A nanobody against a predicted transcriptional regulator

The surface this nanobody covers is mostly helical, with exposed phenylalanine and leucine side chains in one area and a mixture of charged, polar and aromatic side chains in another. It belongs to a predicted transcriptional regulator from the FCB group of bacteria. All structures and binding outcomes here are computed, and none is measured in an assay.

The target sequence is: MKLSPTEEELMNHLWKLKKAFMKDLLEEYSDPKPAATTISTLLKRMQDKEFVAYTSKGKSREYYPLVSKENYFSKHMKGLIKNFFNDSPAQFASFFTKKAEFTEAELEELREIIDGKLNKKK

The starting nanobody sequence is: QLQLVESGGGLVQAGGSMRLSCAASGSIIGYLMGWHRQAPGKQRELVAAIDDDGTFYDDSVKGRFTISRDNTKNTVYLQMNSLKVEDTAVYYCARVEFYKYGFNMYWGQGTQVTVSS

In the starting model, binder residues L32, H36, L46, A49, A94, V96 and M105 gather around target F84, while binder D51 and F56 lie against target F95. The binder's CDR3 loop extends to target E8, which accepts backbone hydrogen bonds from binder K100, Y101 and G102. This design is the first running best, and each variant is made from, and compared with, the running best of the moment. Mutations always refer to the binder.

With F56R+Y99L, the binder may well bind the target less avidly, by prediction. Beforehand, F56 in CDR2 rests against target Q91 and F95, and Y99 in CDR3 against target P5. The variant cannot be placed reliably, so its contacts are unknown. Losing either aromatic ring could cost packing, but the two effects cannot be separated. The starting design remains the running best.

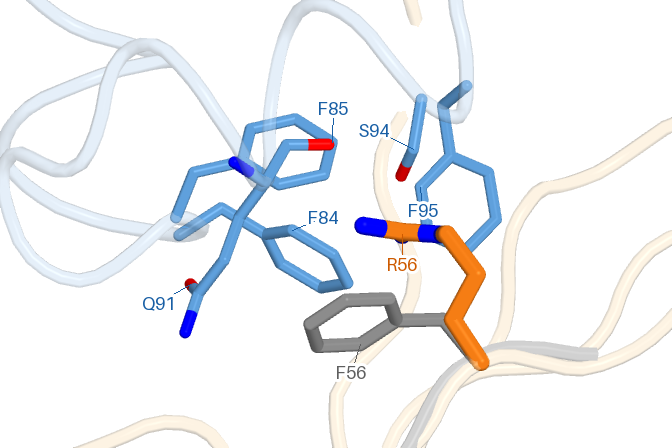
F56R is laid onto the earlier design's pose, with the old side chain gray, the new one orange, and target residues including Q91 and F95 blue. The close-ups each come from a single predicted structure, whose polar contacts are dashed; some don't hold up in repeat predictions, and the text doesn't count them.

If F103Y is made, binding to the target is predicted to be better. In CDR3, F103 lies against target H76, G79 and L80, and its backbone hydrogen bonds to target K2. Tyrosine keeps most of this and adds a hydrogen bond to the backbone of target L80. Elsewhere, binder Y99 gains a bond to the backbone of target L3, and binder Y101 reaches target E106. The hydroxyl may help seat this version of the loop. F103Y is carried forward.

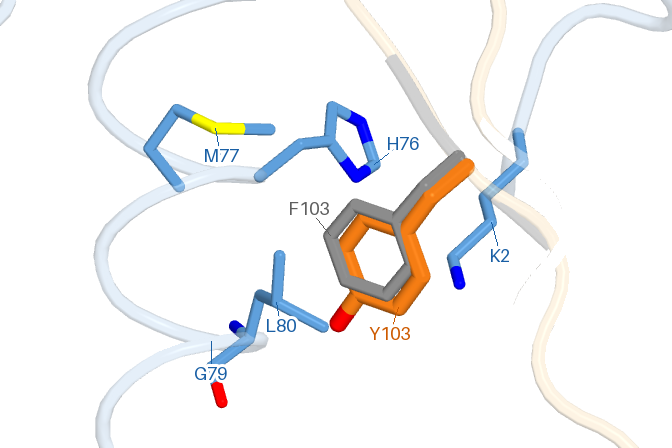
F103Y is shown with target K2, H76, G79 and L80.

Under D58T, the computed affinity of this binder does not move appreciably. D58 in CDR2 only grazes target N86 and Q91, and threonine grazes Q91 alone. A side chain so loosely engaged probably has little to lose when its charge is removed. The running best keeps D58.

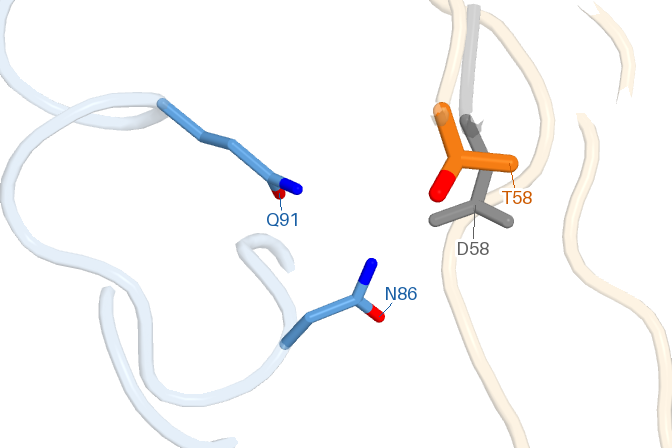
D58T is shown beside target N86 and Q91.

The predicted outcome of A94L is a loss of binding to the target. In the running best, A94 at the base of CDR3 makes only light contact with target F84. Leucine presses more fully against that ring, but binder Y101 loses its hydrogen bond and packing with target E106. Extra bulk at the base may shift the rest of the loop, so that a local gain has a distant cost. Alanine stays.

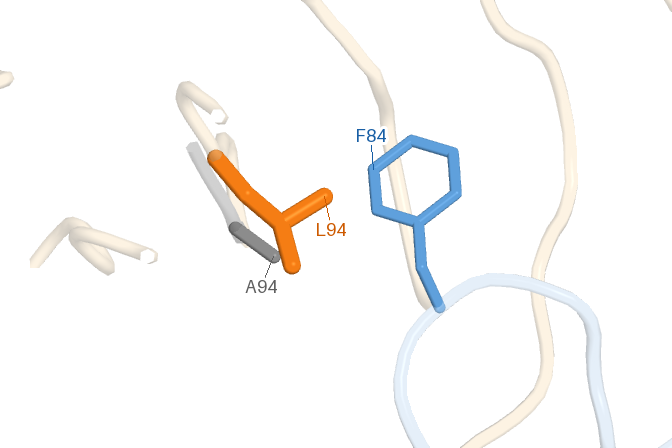
A94L is shown against target F84.

With A49F, the binder is expected to bind the target less avidly. The methyl group of A49 in CDR2 sits against target F84 and F95, and the phenylalanine variant has no dependable placement. An aromatic ring suits such neighbours chemically, but there is probably too little room for one. The mutation is set aside.

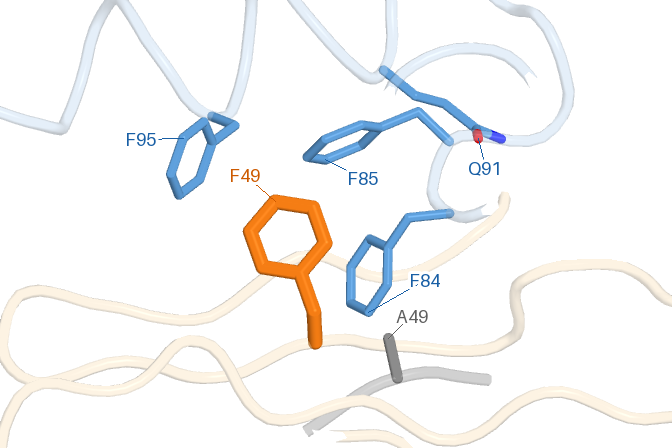
A49F is shown among target F84, F85, Q91 and F95.

If N104R is made, predicted binding to the target is much poorer. N104 in CDR3 just brushes target K2, and the model gives no trustworthy arrangement for the arginine variant. A long, positive side chain near a lysine could be repelled, although so faint an original contact does not explain the size of the loss. N104 is retained.

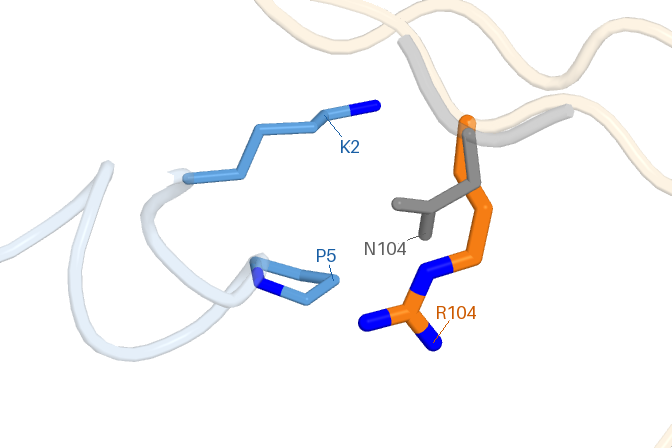
N104R is shown near target K2 and P5.

Under G102W, the modelled affinity moves sharply downward. G102 in CDR3 hydrogen bonds through its backbone to target E8, and with tryptophan the binding geometry becomes uncertain. Where the main chain approaches the target this closely, the largest side chain probably cannot fit without displacing the loop. The running best is unchanged.

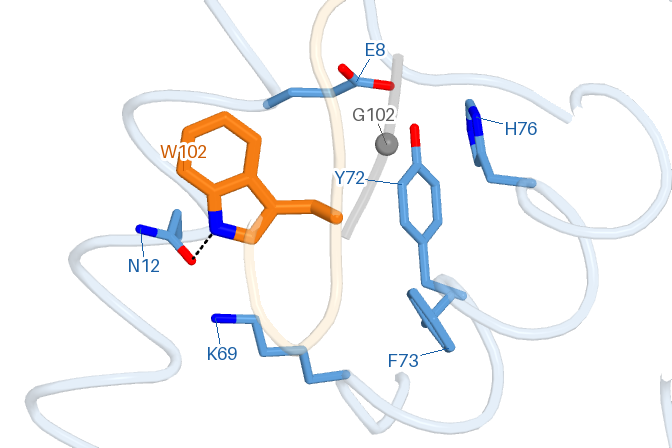
G102W is shown with target E8, Y72, F73 and H76.

The outcome of F56R+Y103F is a large predicted loss of binding. The pair removes the binder ring that covers target Q91 and F95, along with the hydroxyl that bonds to the backbone of target L80. No reliable complex emerges. Y103F undoes the earlier gain, and the size of the drop suggests a further cost from putting a charged arginine beside target F95. Neither mutation is kept.

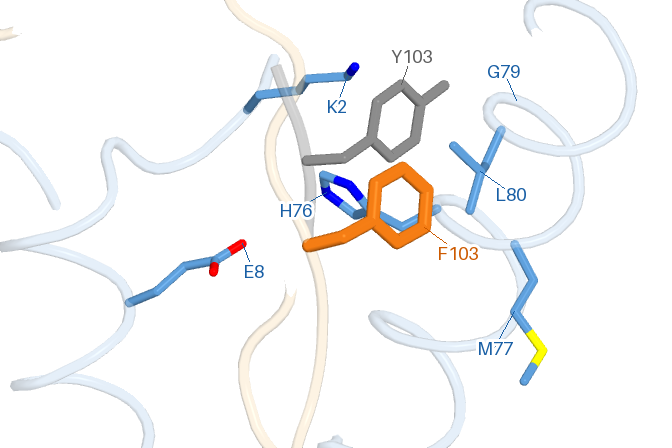
Y103F is shown with target K2, H76, G79 and L80.

With V96W, the prediction is that the binder holds the target far less avidly. V96 in CDR3 nestles against target L80 and F84, whereas the tryptophan variant cannot be positioned with confidence. Both side chains are hydrophobic, so size and shape are the likely problem: a broad, rigid indole needs much more space than a compact valine. V96 stays.

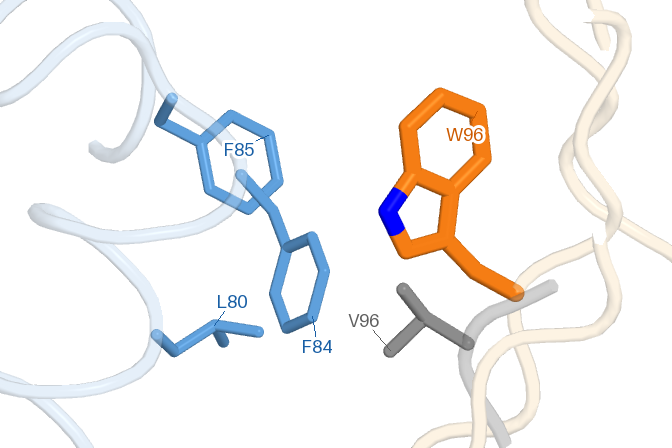
V96W is shown beside target L80, F84 and F85.

If L32W is made, binding to the target is expected to be much poorer. L32 in CDR1 touches target F84, F85 and F95, and the variant's contacts cannot be established. Leucine appears to fit between these rings in a way that tryptophan cannot, even though tryptophan is itself aromatic. The running best keeps leucine.

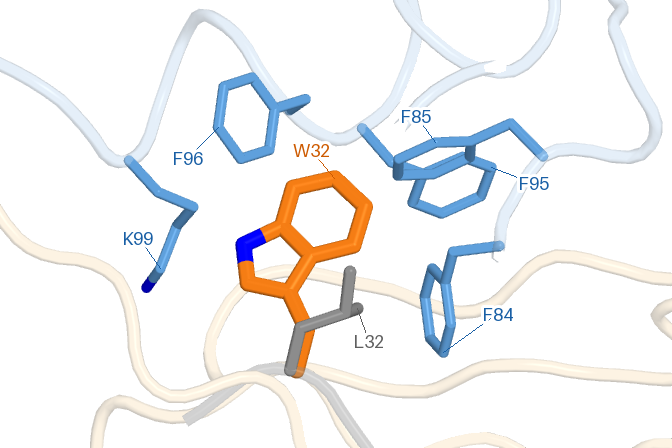
L32W is shown among target F84, F85, F95 and F96.

Under G102S, the predicted affinity of this binder moves upward. Glycine offers only its backbone bond to target E8. Serine hydrogen bonds to target E8 and Y72 and fits against target K2, Y72 and H76. Its neighbours adjust too: binder Y103 gains packing and a hydrogen bond at the backbone of target G79, and binder N104 bonds to target K2, while binder Y99 gives up contacts with target L3 and E8. Read alongside G102W, this suggests a small polar space that a short side chain can fill and a large one overruns. G102S joins F103Y in the running best.

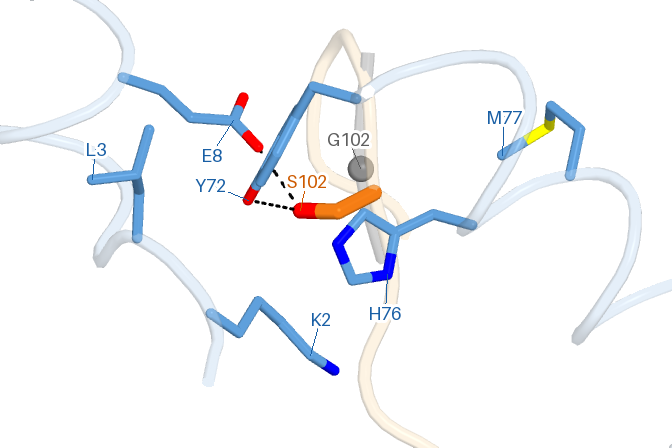
G102S is shown with target K2, E8, Y72 and H76.

The computed outcome of G34L+F56R is a large loss of binding to the target. G34 in CDR1 lies just within reach of target F84, and binder F56 now rests on target Q91. The variant has no credible docked arrangement. Leucine may crowd target F84, but every variant containing F56R fares badly, so the loss cannot be assigned to G34L. Both are dropped.

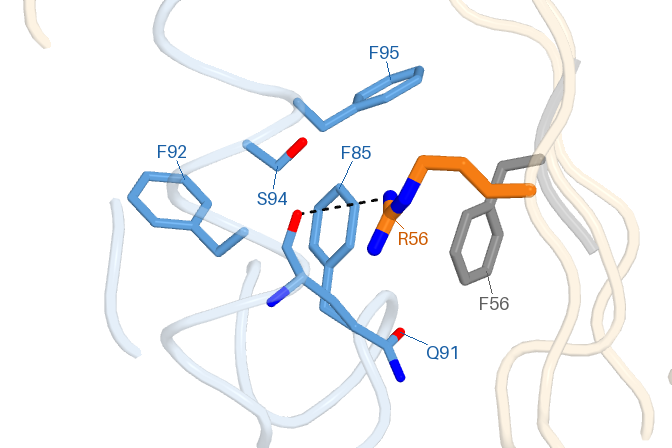
F56R is shown near target F85, Q91 and F95.

With Y101H+S102N, the modelled binder may well bind the target less avidly. Histidine at CDR3 position 101 keeps the tyrosine's hydrogen bonds to target E8, N12 and E106, but the smaller ring no longer packs against N12 or E106. Asparagine at 102 bonds to target Y72 and H76, losing serine's bond to target E8 and its contact with target K2. Binder K100 also loses its backbone bond to E8, although binder Y99 regains contacts with target L3 and E8. A looser hold on that glutamate is a plausible cause, but neither mutation is tested alone. The running best stands.

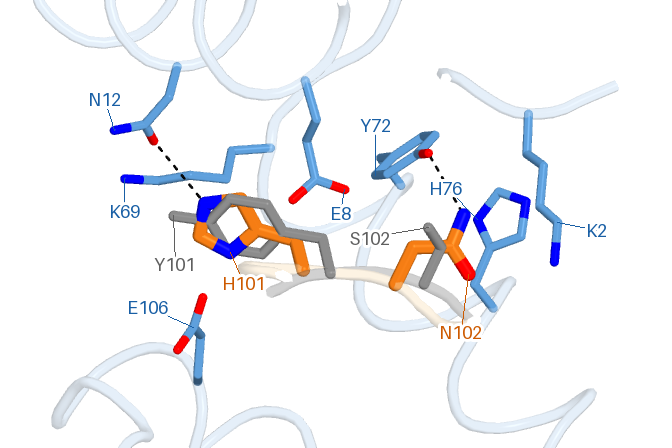
Y101H+S102N is shown with target E8, N12, Y72, H76 and E106.

If K100L+Y101F is made, computed binding to the target is better. K100 in CDR3 contributes only a backbone bond to target E8. Leucine keeps that bond and also lies against target E8 and E9, a reminder that glutamate has nonpolar carbons behind its charge. Phenylalanine at 101 gives up the hydrogen bond to target N12 and all contact with target E106, yet stays seated among target E8, N12, W15, K69, Y72 and F73. The added packing may outweigh the lost polar bonds, though the credit belongs to the pair. Both mutations are carried forward.

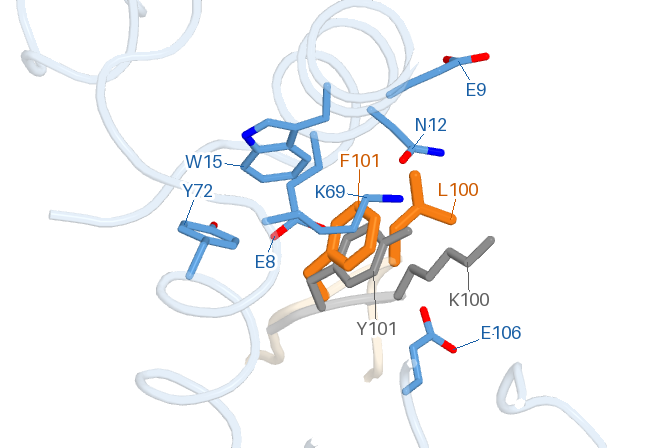
K100L+Y101F is shown with target E8, E9, N12, W15 and Y72.

Under L32V+L100Y, the predicted affinity moves steeply downward. Valine at 32 still touches target F84 and F95 but no longer reaches F85, and binder A94 loses its contact with target F84. Tyrosine at 100 makes the same contacts with target E8 and E9 as leucine. The visible changes point to looser packing around the target's phenylalanines, although a cost from L100Y cannot be excluded. The pair is not kept.

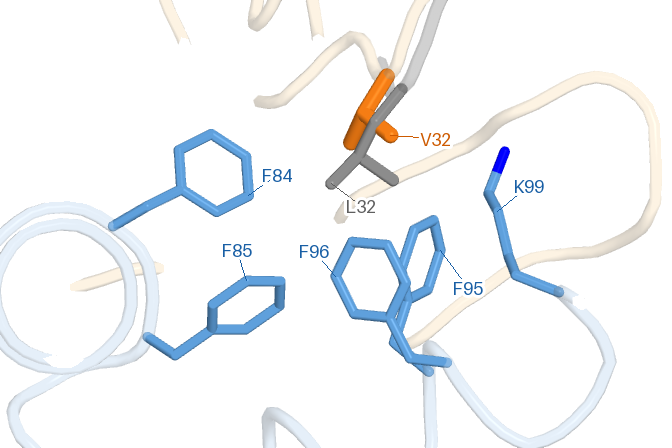
L32V is shown among target F84, F85 and F95.

The expected outcome of F56L is no real change in binding to the target. Leucine preserves the phenylalanine's contact with target Q91 and also touches target F85. This CDR2 position therefore seems not to need an aromatic ring, and the contrast with the arginine variants suggests that nonpolar character matters more. The running best keeps F56.

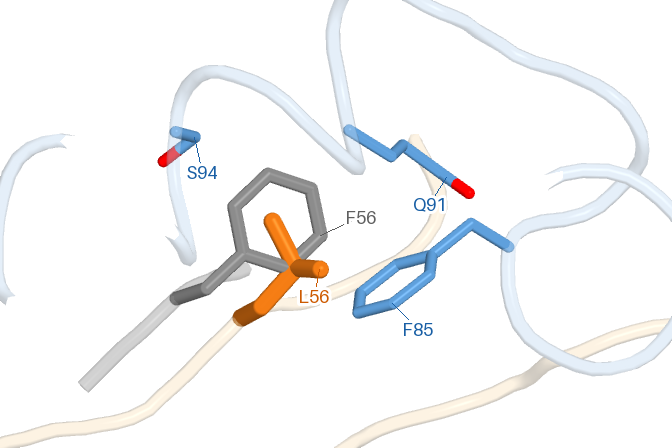
F56L is shown beside target F85, Q91 and S94.

With F56L+Y103F, the binder is predicted to bind the target much as before. Binder L56 touches target F85 and F95 as well as Q91. Binder F103 loses the tyrosine's hydrogen bonds to the backbone of target G79 and L80, but keeps its packing against target H76, G79 and L80 and its backbone bond to target K2. Since F56L alone is neutral, the hydroxyl that helps earlier appears dispensable here, perhaps because the mutations at 100 to 102 now steady the loop. The value of a mutation can depend on its neighbours. The running best does not change.

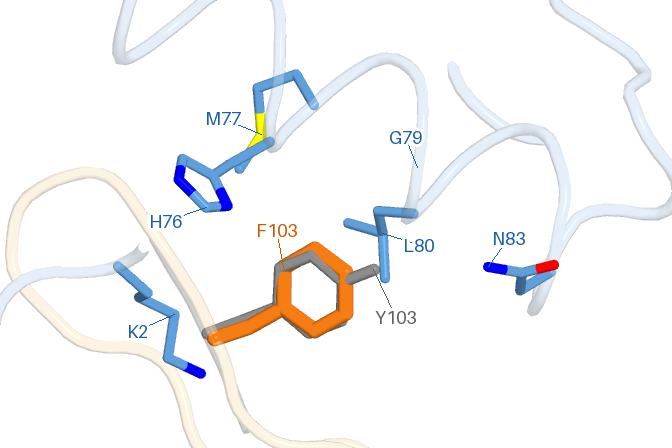
Y103F is shown with target K2, H76, G79, L80 and N83.

The best design overall carries K100L+Y101F+G102S+F103Y, all in CDR3. It is predicted to bind far better than the starting design, and its interface is modelled with confidence.

Its sequence is: QLQLVESGGGLVQAGGSMRLSCAASGSIIGYLMGWHRQAPGKQRELVAAIDDDGTFYDDSVKGRFTISRDNTKNTVYLQMNSLKVEDTAVYYCARVEFYLFSYNMYWGQGTQVTVSS

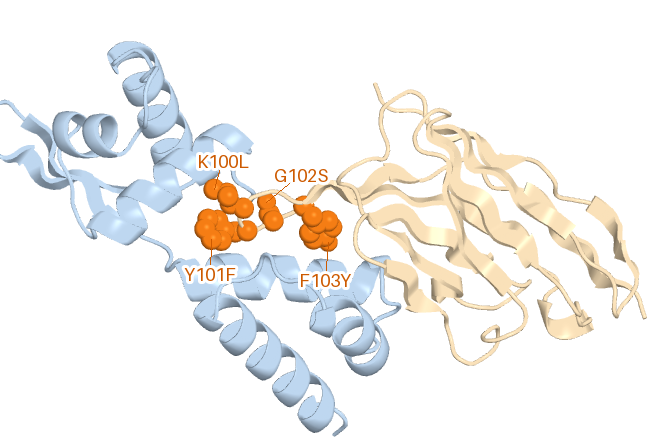
The whole final complex is shown with the target pale blue, the binder pale orange, and the side chains that differ from the start as orange spheres.

The predictions favor a binder that fits two parts of this target closely. Over the hydrophobic patch of target L80, F84, F85, F95 and F96, they favor leucine at binder position 32, valine at 96 and alanines at 49 and 94, with either phenylalanine or leucine at 56. Binder H36, L46, D51, F98 and M105 also line this patch, though no variant tests them. At its edge, binder position 58 accepts aspartate or threonine.

Around target E8, Y72 and H76, the predictions favor a CDR3 whose backbone stays hydrogen bonded to E8, with leucine at 100 paired with phenylalanine at 101, a small polar serine at 102, and an aromatic ring at 103, where tyrosine is helpful or neutral depending on the rest of the design. They disfavor added bulk at binder positions 32, 49, 94 and 96, tryptophan at 102 and arginine at 104. On the less direct evidence of paired mutations, they also argue against arginine at 56, a shorter side chain at 32, and histidine at 101 combined with asparagine at 102.